# Substitutions in a minibinder against FlgN

The target is the FlgN protein from Streptococcus.

Target sequence: MLIINEELLAIDQAIDSLVLHFLRLPEVENYRLKRQKLENTRELQELLLEFQELKESYDKAKEYESFRPDVRDLKRQVLRMKRQIDLNEVVIGYRQAEFDLQIILASLGEEVAQAISNQIFIDTRLPLAPHKPHHKKGDTNIKEKMSHD

Starting binder: DNKAFALFLLLFFKIFLKILEEIFDDDDDDDDDFRRFRRFRKRSERFKEMKEAVLEIAEEEAEEADSPDDLPKAFSRVQTTLFSFVFGDDFDD

Predicted starting complex, target first:
């Protein structure tokens, strides 16, 4: 008979509760709304599709850029269209919401990491560092272990 | 001890991946407009590949971590890797 540890069950329930509450945060809801607005803005969708096609054409031809003026013109069109996308208000709002979501995910991660070790006061609050950035094994693992098929 | 440390990393990555899966896979309803946007690659397929890669890195970092002091850096490296997979837009250079 498997022994169901009450601590494991409590941990699973805490995980589900944490996920549920995290998904209700305003930053998550705002990200979903901005993503939906991005997807529902037809002129932007058409611009993104045109950009994708143009960029694919440039990527296939970019090795010839140095001696083909038409490839250089293609690059210029790609860059102009990218600027048009980057300046779009819906894109800007989406990227801001994504950044805000990254921030709360990173904060959650640091809270979990600190719950494991009370002594870890990493550089999140104070850049005051007697800090030990060295990973003893990380350095020894720099060697490529690639090798073999 | 190392067993508690490894368990905590696995719990964290379970939490994190579950949150990200709910956020990014919530749009598996296929709208026509969304299909045009996805010519490069389906985001859900990319997310699955990323989950496997991140879990491999997390297991590797957990094995290399010898003390609780190593955990925040191991976590930071895995989190940075996860964010680079998840938040890099295909239309962003």
């Amino acid at each position: 008979m498997l022994i169901i540890n009450e601590e494991l069950l409590a941990i699973d329930q805490a995980i589900d509760s944490l996920v549920l509450h995290f998904l209700r945060l305003p930053e998550v809801e705002n990200y979903r709304l901005k993503r939906q607005k991005l997807e529902n803005t037809r002129e932007l969708q058409e611009l993104l599709l045109e950009f994708q096609e143009l960029k694919e054409s440039y990527d296939k031809a970019k090795e010839y850029e140095s001696f083909r003026p038409d490839v250089r013109d293609l690059k210029r069109q790609v860059l102009r269209m990218k600027r048009q996308i980057d300046l779009n208000e819906v894109v800007i709002g989406y990227r801001q919401a994504e950044f805000d979501l990254q921030i709360i995910l990173a904060s959650l991660g640091e809270e979990v990491a600190q719950a494991i070790s009370n002594q870890i006061f990493i550089d999140t609050r104070l850049p005051l560092a007697p800090h030990k950035p060295h990973h003893k094994k990380g350095d020894t693992n720099i060697k490529e272990k690639m090798s073999h098929d | 001890d190392n067993k508690a440390f490894a368990l905590f990393l696995l719990l964290f990555f379970k939490i994190f991946l579950k949150i990200l899966e709910e956020i990014f896979d919530d749009d598996d309803d296929d709208d026509d407009d969304f299909r045009r946007f996805r010519r490069f690659r389906k985001r859900s397929e990319r997310f699955k590949e990323m989950k496997e890669a991140v879990l491999e890195i997390a297991e590797e970092e957990a094995e290399e971590a010898d003390s609780p002091d190593d955990l925040p850096k191991a976590f930071s490296r895995v989190q940075t890797t996860l964010f680079s997979f998840v938040f890099g837009d295909d239309f962003d250079d």

All structures and outcomes are computed, so changes in binding are predictions rather than measurements.

## Round 1

Asp89Glu lengthens an acidic binder loop residue lying near the like-charged target Glu98. Predicted binding is essentially unchanged, and the starting design remains the running best. Glu89 reaches target Tyr94 and hydrogen-bonds to it, but the likely repulsion from Glu98 persists.

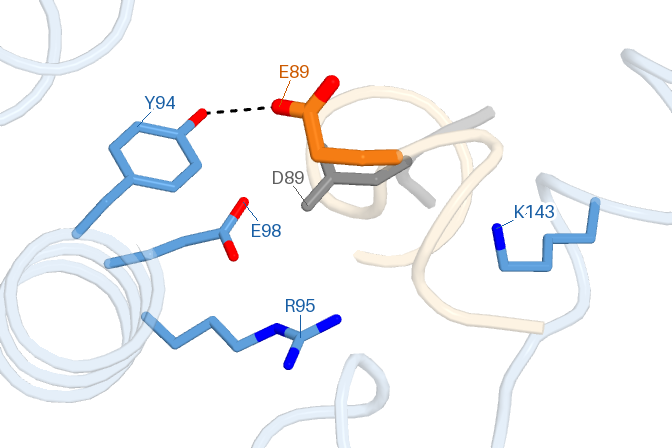
Asp89Glu with target Tyr94, Arg95 and Glu98; close-ups show the old side chain gray, the new one orange and target residues blue. The close-ups each come from a single predicted structure, whose polar contacts are dashed; only those that persist from model to model count as bonds in the text.

## Round 2

Arg39Tyr and Asp66Ala alter binder residues without steady target contacts, while Leu71Ser replaces a helix 5 residue resting on target Ile116. The variant underperforms in silico and is dropped. It has no reliable modelled pose; losing the leucine's hydrophobic contact is one possible cause.

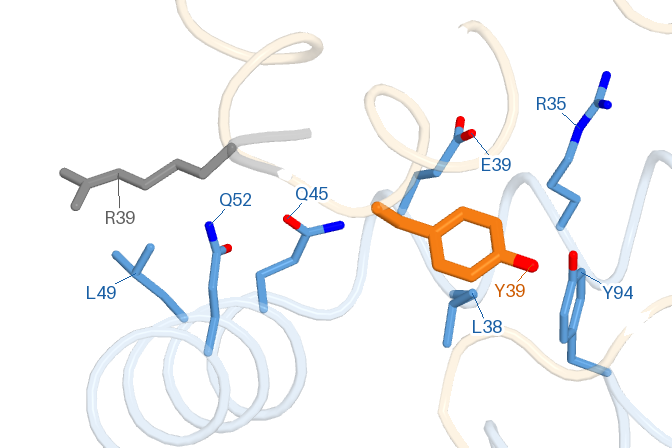
Arg39Tyr, laid onto the earlier pose, with target Arg35, Leu38 and Glu39.

## Round 3

The binder receives Glu22Asp, Phe75Tyr and Phe83Leu. Glu22 touches target Leu23, Phe75 grazes target Ala113, and Phe83 covers target Gln102, Leu105 and Ala106. The result is a poorer predicted binder and is discarded. Its placement is uncertain, though shrinking Phe83 may leave a nonpolar patch underfilled.

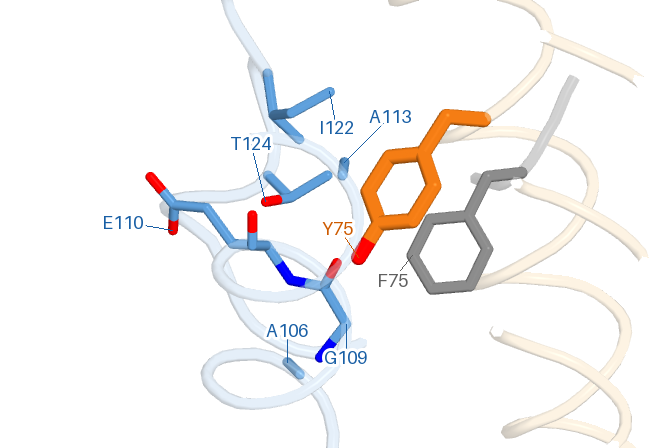
Phe75Tyr with target Gly109, Ala113 and Ile122.

## Round 4

Phe24Asn, Arg39Gln and Arg43Glu are combined. Binder Phe24 lies against target Tyr31, Arg39 has no steady partner, and Arg43 hydrogen-bonds to target Tyr94 near target Arg35. This variant underperforms in silico and is set aside. No dependable pose emerges, but lost aromatic packing or the lost hydrogen bond could outweigh any relief of charge repulsion.

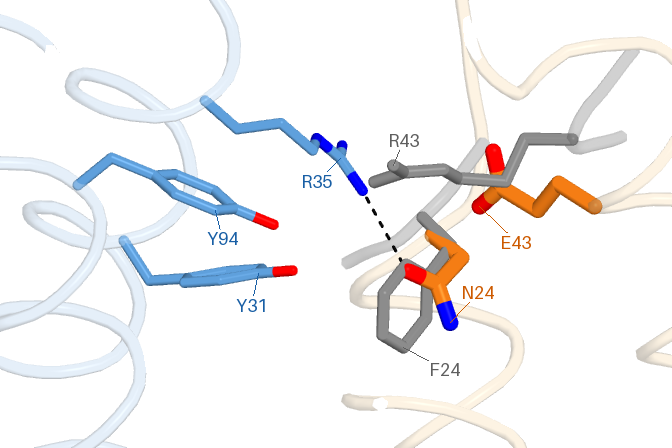
Phe24Asn and Arg43Glu with target Tyr31, Arg35 and Tyr94.

## Round 5

Ile23Leu alters a helix 1 residue nestled among target Leu23, Val28, Tyr31 and Leu101. It comes with Glu64Lys, away from the interface, and Asp93Gln, at a residue brushing target Lys55 and Lys82. Predicted binding stays level, so the running best stands. Binder Leu23 trades target Val28 and Tyr31 for Arg32, and Gln93 forms a backbone hydrogen bond with target Lys55, apparently without net benefit.

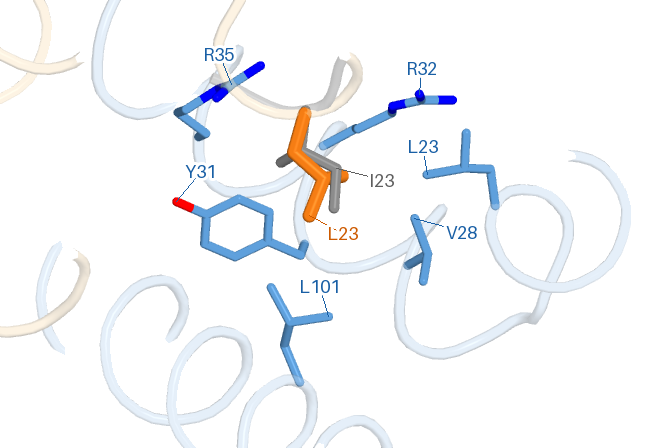
Ile23Leu with target Leu23, Val28, Tyr31, Arg32 and Leu101.

## Round 6

Thr80Gln, Phe91Trp and Asp93Gln are applied together. Binder Thr80 has no steady contact, Asp93 skims target Lys55 and Lys82, and the loop residue Phe91 sits against target Leu48, Phe51 and Ile85. The variant outperforms in silico and becomes the running best. In a shifted pose, Trp91 keeps target Leu48 and Ile85 and exchanges Phe51 for Val91 and Tyr94. Its larger ring plausibly fills this hydrophobic site better, although its effect is not isolated.

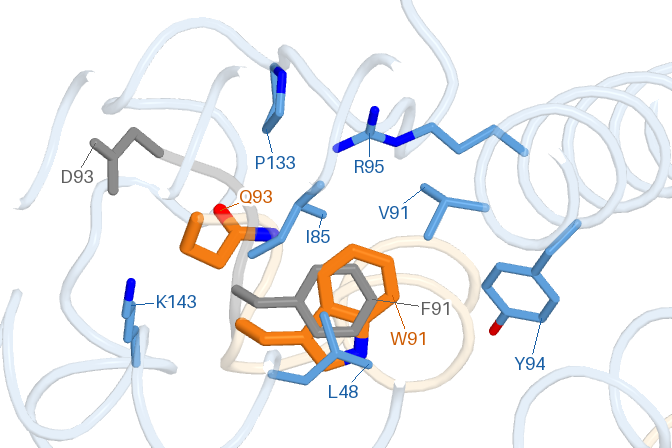
Phe91Trp and Asp93Gln with target Leu48, Ile85, Val91 and Tyr94.

## Round 7

The substitutions are Glu22Arg, Arg36Lys and Gln79Tyr. Binder Glu22 contacts target Leu23 and Arg32, Arg36 has no steady partner, and Gln79 in helix 5 meets target Ala106. A better predicted binder results, and all three are kept. Arg22 preserves the earlier contacts, and Lys36 only grazes target Glu39. Tyr79 both rests on Ala106 and hydrogen-bonds to its backbone, making it a likely contributor as the pose shifts.

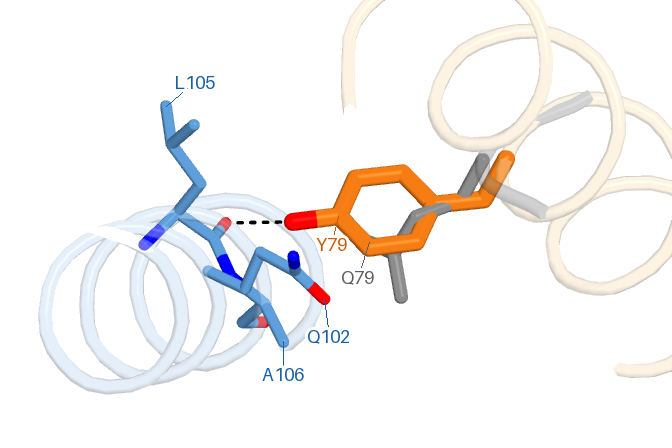
Gln79Tyr, with the old binder laid onto the new pose, beside target Gln102, Leu105 and Ala106.

## Round 8

Lys3Leu, Leu20Phe and Asp92Ser follow. Binder Lys3 makes no steady contact, Leu20 brushes target Leu105, and Asp92 lies on target Phe51 and forms a salt bridge with target Lys55. The combination underperforms in silico and is not kept. Phe20 engages Leu105, but Ser92 cannot form the salt bridge, and binder Phe12 loses target Gly109 and Val112 as the pose moves. Either loss could be responsible.

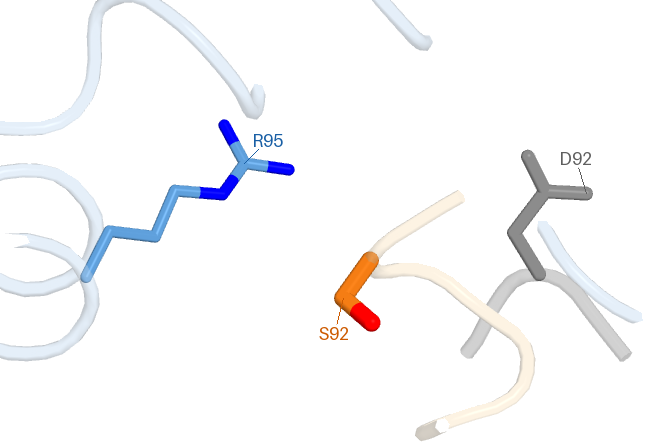
Asp92Ser, with the old binder laid onto the new pose, beside target Arg95.

## Round 9

Pro72Ser replaces a helix 5 proline that has no steady target contact. The variant is a better predicted binder and takes over as the running best. Ser72 hydrogen-bonds to the backbone of target Phe121, while binder Pro68 and Gln80 gain target Gln119 and Leu126. Unlike proline, serine can donate hydrogen bonds, which probably helps the helix settle against this target loop.

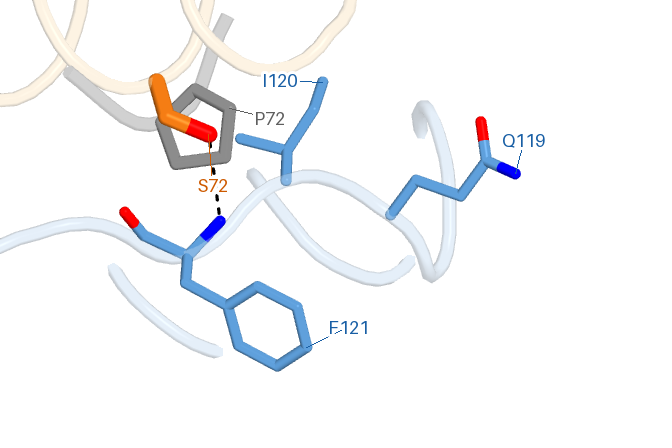
Pro72Ser, with the old binder laid onto the new pose, beside target Gln119, Ile120 and Phe121.

## Round 10

Lys51Gly removes a helix 4 side chain with no steady target partner. In silico it underperforms, so Lys51 stays. Gly51 makes no contact either, yet binder Gln80 loses target Leu126 and Asp89 loses its salt bridge with target Arg95. The effect appears indirect, perhaps because glycine destabilizes helices.

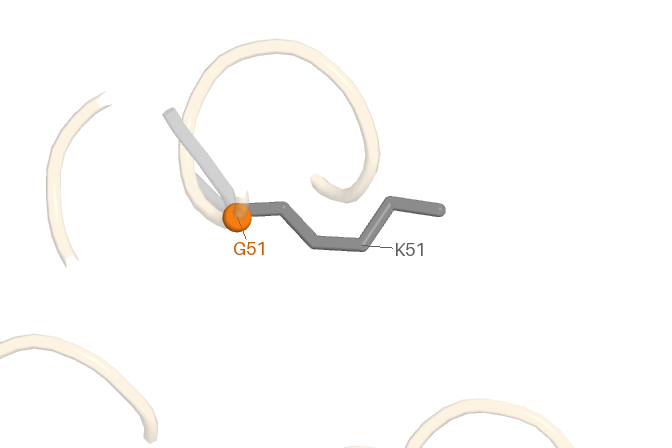
Lys51Gly, with no target residue close enough to be drawn.

## Round 11

Phe75Met, Val86Phe and Asp89Glu are introduced. Binder Phe75 contacts target Ala113, Ile116, Ile120 and Ile122, Val86 grazes target Glu98, and Asp89 pairs with target Arg95. The variant outperforms in silico and is carried forward. Met75 keeps all but Ile120, and Phe86 has no steady contact. Glu89 hydrogen-bonds to target Tyr94, while binder Asp92 takes over Arg95. Asp89Glu alone was neutral in round 1, so the gain may reflect methionine's flexible fit or the changed context; the contacts do not decide.

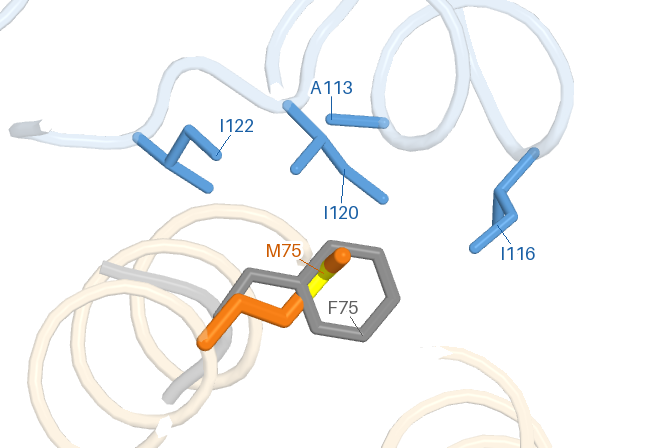
Phe75Met with target Ala113, Ile116, Ile120 and Ile122.

## Round 12

Phe16Leu, Ile23Leu and Phe83Ile alter hydrophobic binder residues. Phe16 covers target Leu105, Leu108 and Gly109; Ile23 meets target Leu23, Val28, Tyr31, Arg35 and Leu101; and Phe83 touches target Leu105 and Leu126. This is a poorer predicted binder, and the running best is retained. Ile83 keeps its partners, binder Leu23 loses Tyr31 and Arg35, and Leu16 merely brushes Gly109. Since Ile23Leu appeared tolerated in round 5, the missing rings, especially Phe16, are the likelier cause.

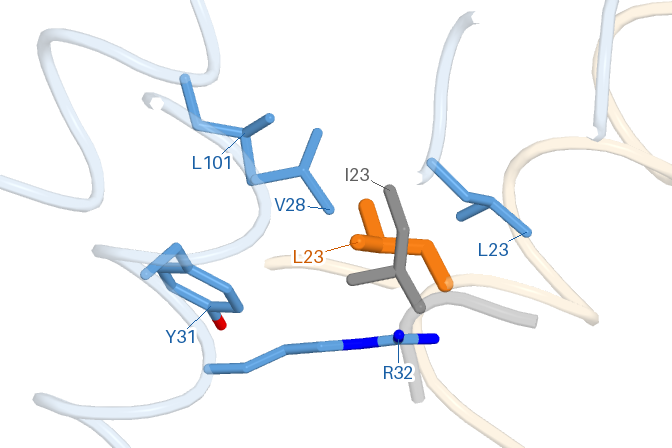
Ile23Leu with target Leu23, Val28, Tyr31 and Leu101.

## Round 13

The binder takes Phe24Tyr, Ser76Ala and Asp90Ile. Phe24 rests on target Tyr31 and Arg35, Ser76 hydrogen-bonds to the backbone of target Asp123, and Asp90 touches target Gln52. The variant underperforms in silico and is dropped. Tyr24 adds a hydrogen bond to Tyr31, but Ala76 loses the bond to Asp123. Ile90 moves onto target Leu48, Val91 and Tyr94, seemingly displacing binder Trp91 and Glu89 from Tyr94. These losses may outweigh the new contacts.

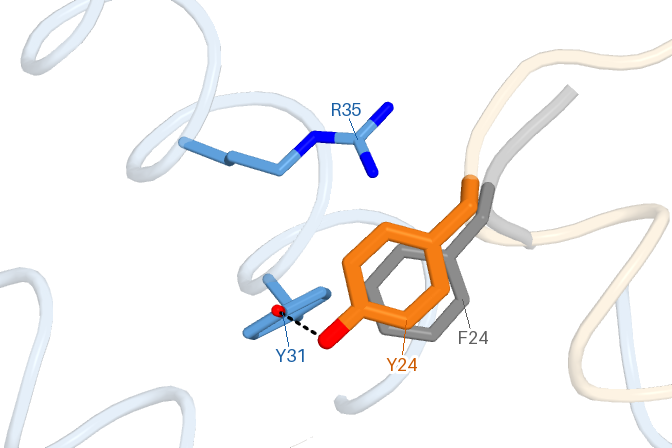
Phe24Tyr with target Tyr31 and Arg35.

## Round 14

Ile19Tyr, Phe87Gly and Glu89Ala are combined. Binder Ile19 fits against target Val19 and Phe22; Phe87 spans target Tyr31, Glu98, Leu101, Gln102 and Leu105; and Glu89 bonds to target Tyr94. The variant is a far poorer predicted binder and is discarded. No trustworthy pose is available, but glycine would probably leave a cavity, tyrosine may crowd its site, and alanine cannot keep the side-chain hydrogen bond.

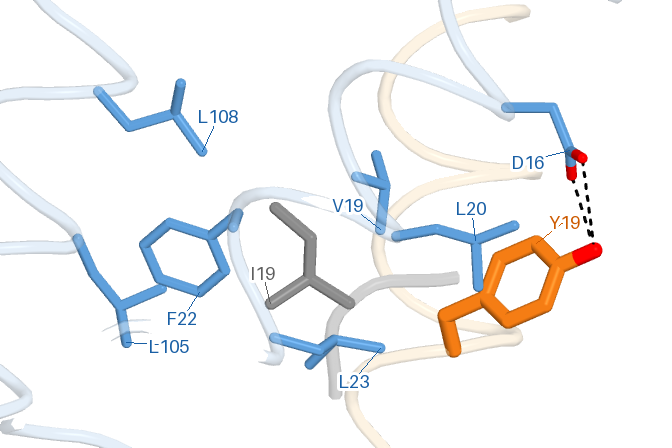
Ile19Tyr with target Val19, Phe22, Leu105 and Leu108.

## Round 15

Phe12Leu, Lys18Ala and Gln93Met are tested. Binder Phe12 lies on target Gly109, Val112 and Ile122, Lys18 forms a salt bridge with target Asp16, and Gln93 skims target Lys55. The variant performs comparably in silico, leaving the running best unchanged. Leu12 retains Val112 and Ile122, Ala18 touches target Val19, and Met93 has no steady partner. Neither the ring nor the salt bridge seems essential in this combination.

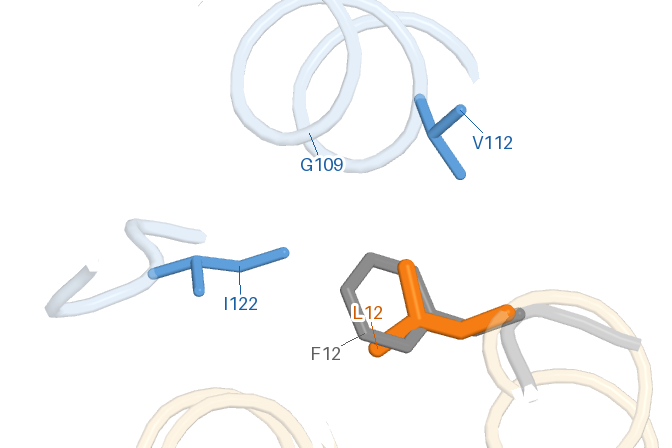
Phe12Leu with target Gly109, Val112 and Ile122.

## Round 16

Phe12Tyr adds a hydroxyl to the binder ring facing target Gly109, Val112 and Ile122. The substitution yields a poorer predicted binder and is not adopted. Tyr12 keeps those contacts and hydrogen-bonds to the Gly109 backbone, so the contacts do not explain the decline. Burying a polar group here may cost more than the bond returns, consistent with the apparent tolerance of leucine.

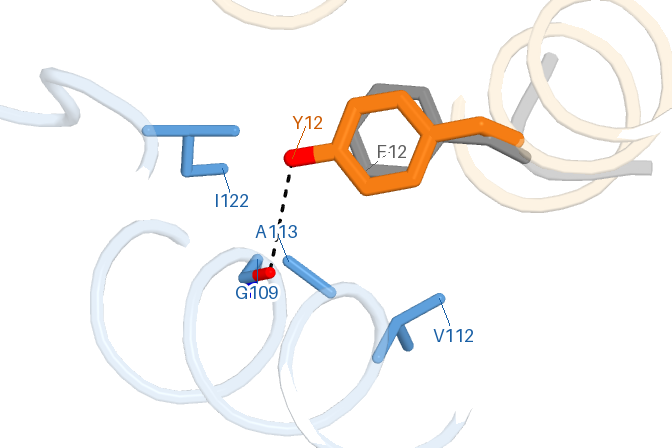
Phe12Tyr with target Gly109, Val112, Ala113 and Ile122.

## Final design

The overall best is the round 11 design, which carries the substitutions of rounds 6, 7, 9 and 11. It is a far better predicted binder than the start, with a confidently modelled interface.

Final binder: DNKAFALFLLLFFKIFLKILERIFDDDDDDDDDFRKFRRFRKRSERFKEMKEAVLEIAEEEAEEADSPDDLSKAMSRVYQTLFSFFFGEDWDQ

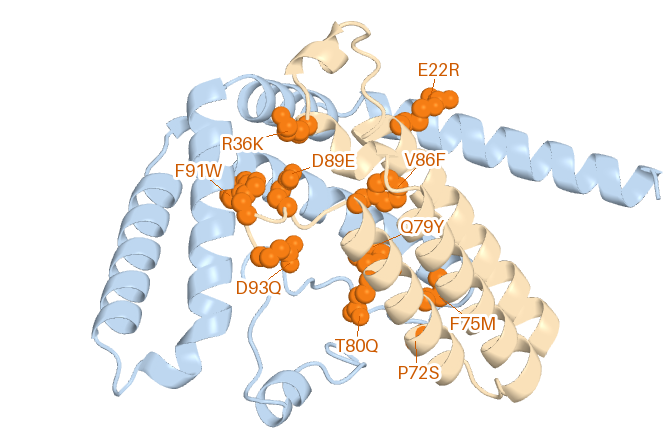
The final complex, with the target pale blue, the binder pale orange and side chains that differ from the start as orange spheres.

## What the predictions favor

The predictions favor a hydrophobic face on binder helix 1, with Phe12, Phe16, Ile19, Ile23 and Phe24 covering the target helices around Val19, Tyr31, Leu105 and Val112. Binder Met75, Phe83 and Phe87 extend this nonpolar surface, and the bulky Trp91 occupies the site formed by target Leu48, Ile85, Val91 and Tyr94.

Polar binder groups are favored where they meet the target backbone: Ser72 at Phe121, Ser76 at Asp123 and Tyr79 at Ala106. In the binder's terminal loop, Glu89 hydrogen-bonds to target Tyr94 and Asp92 pairs with target Arg95.

Single substitutions argue against proline at binder position 72, glycine at 51 and tyrosine at 12. Combined substitutions suggest, less firmly, avoiding smaller side chains at 16, 83 and 87, or the removal of polar groups at 76 and 90 and the charge at 92. An added hydrogen bond does not by itself ensure better predicted binding.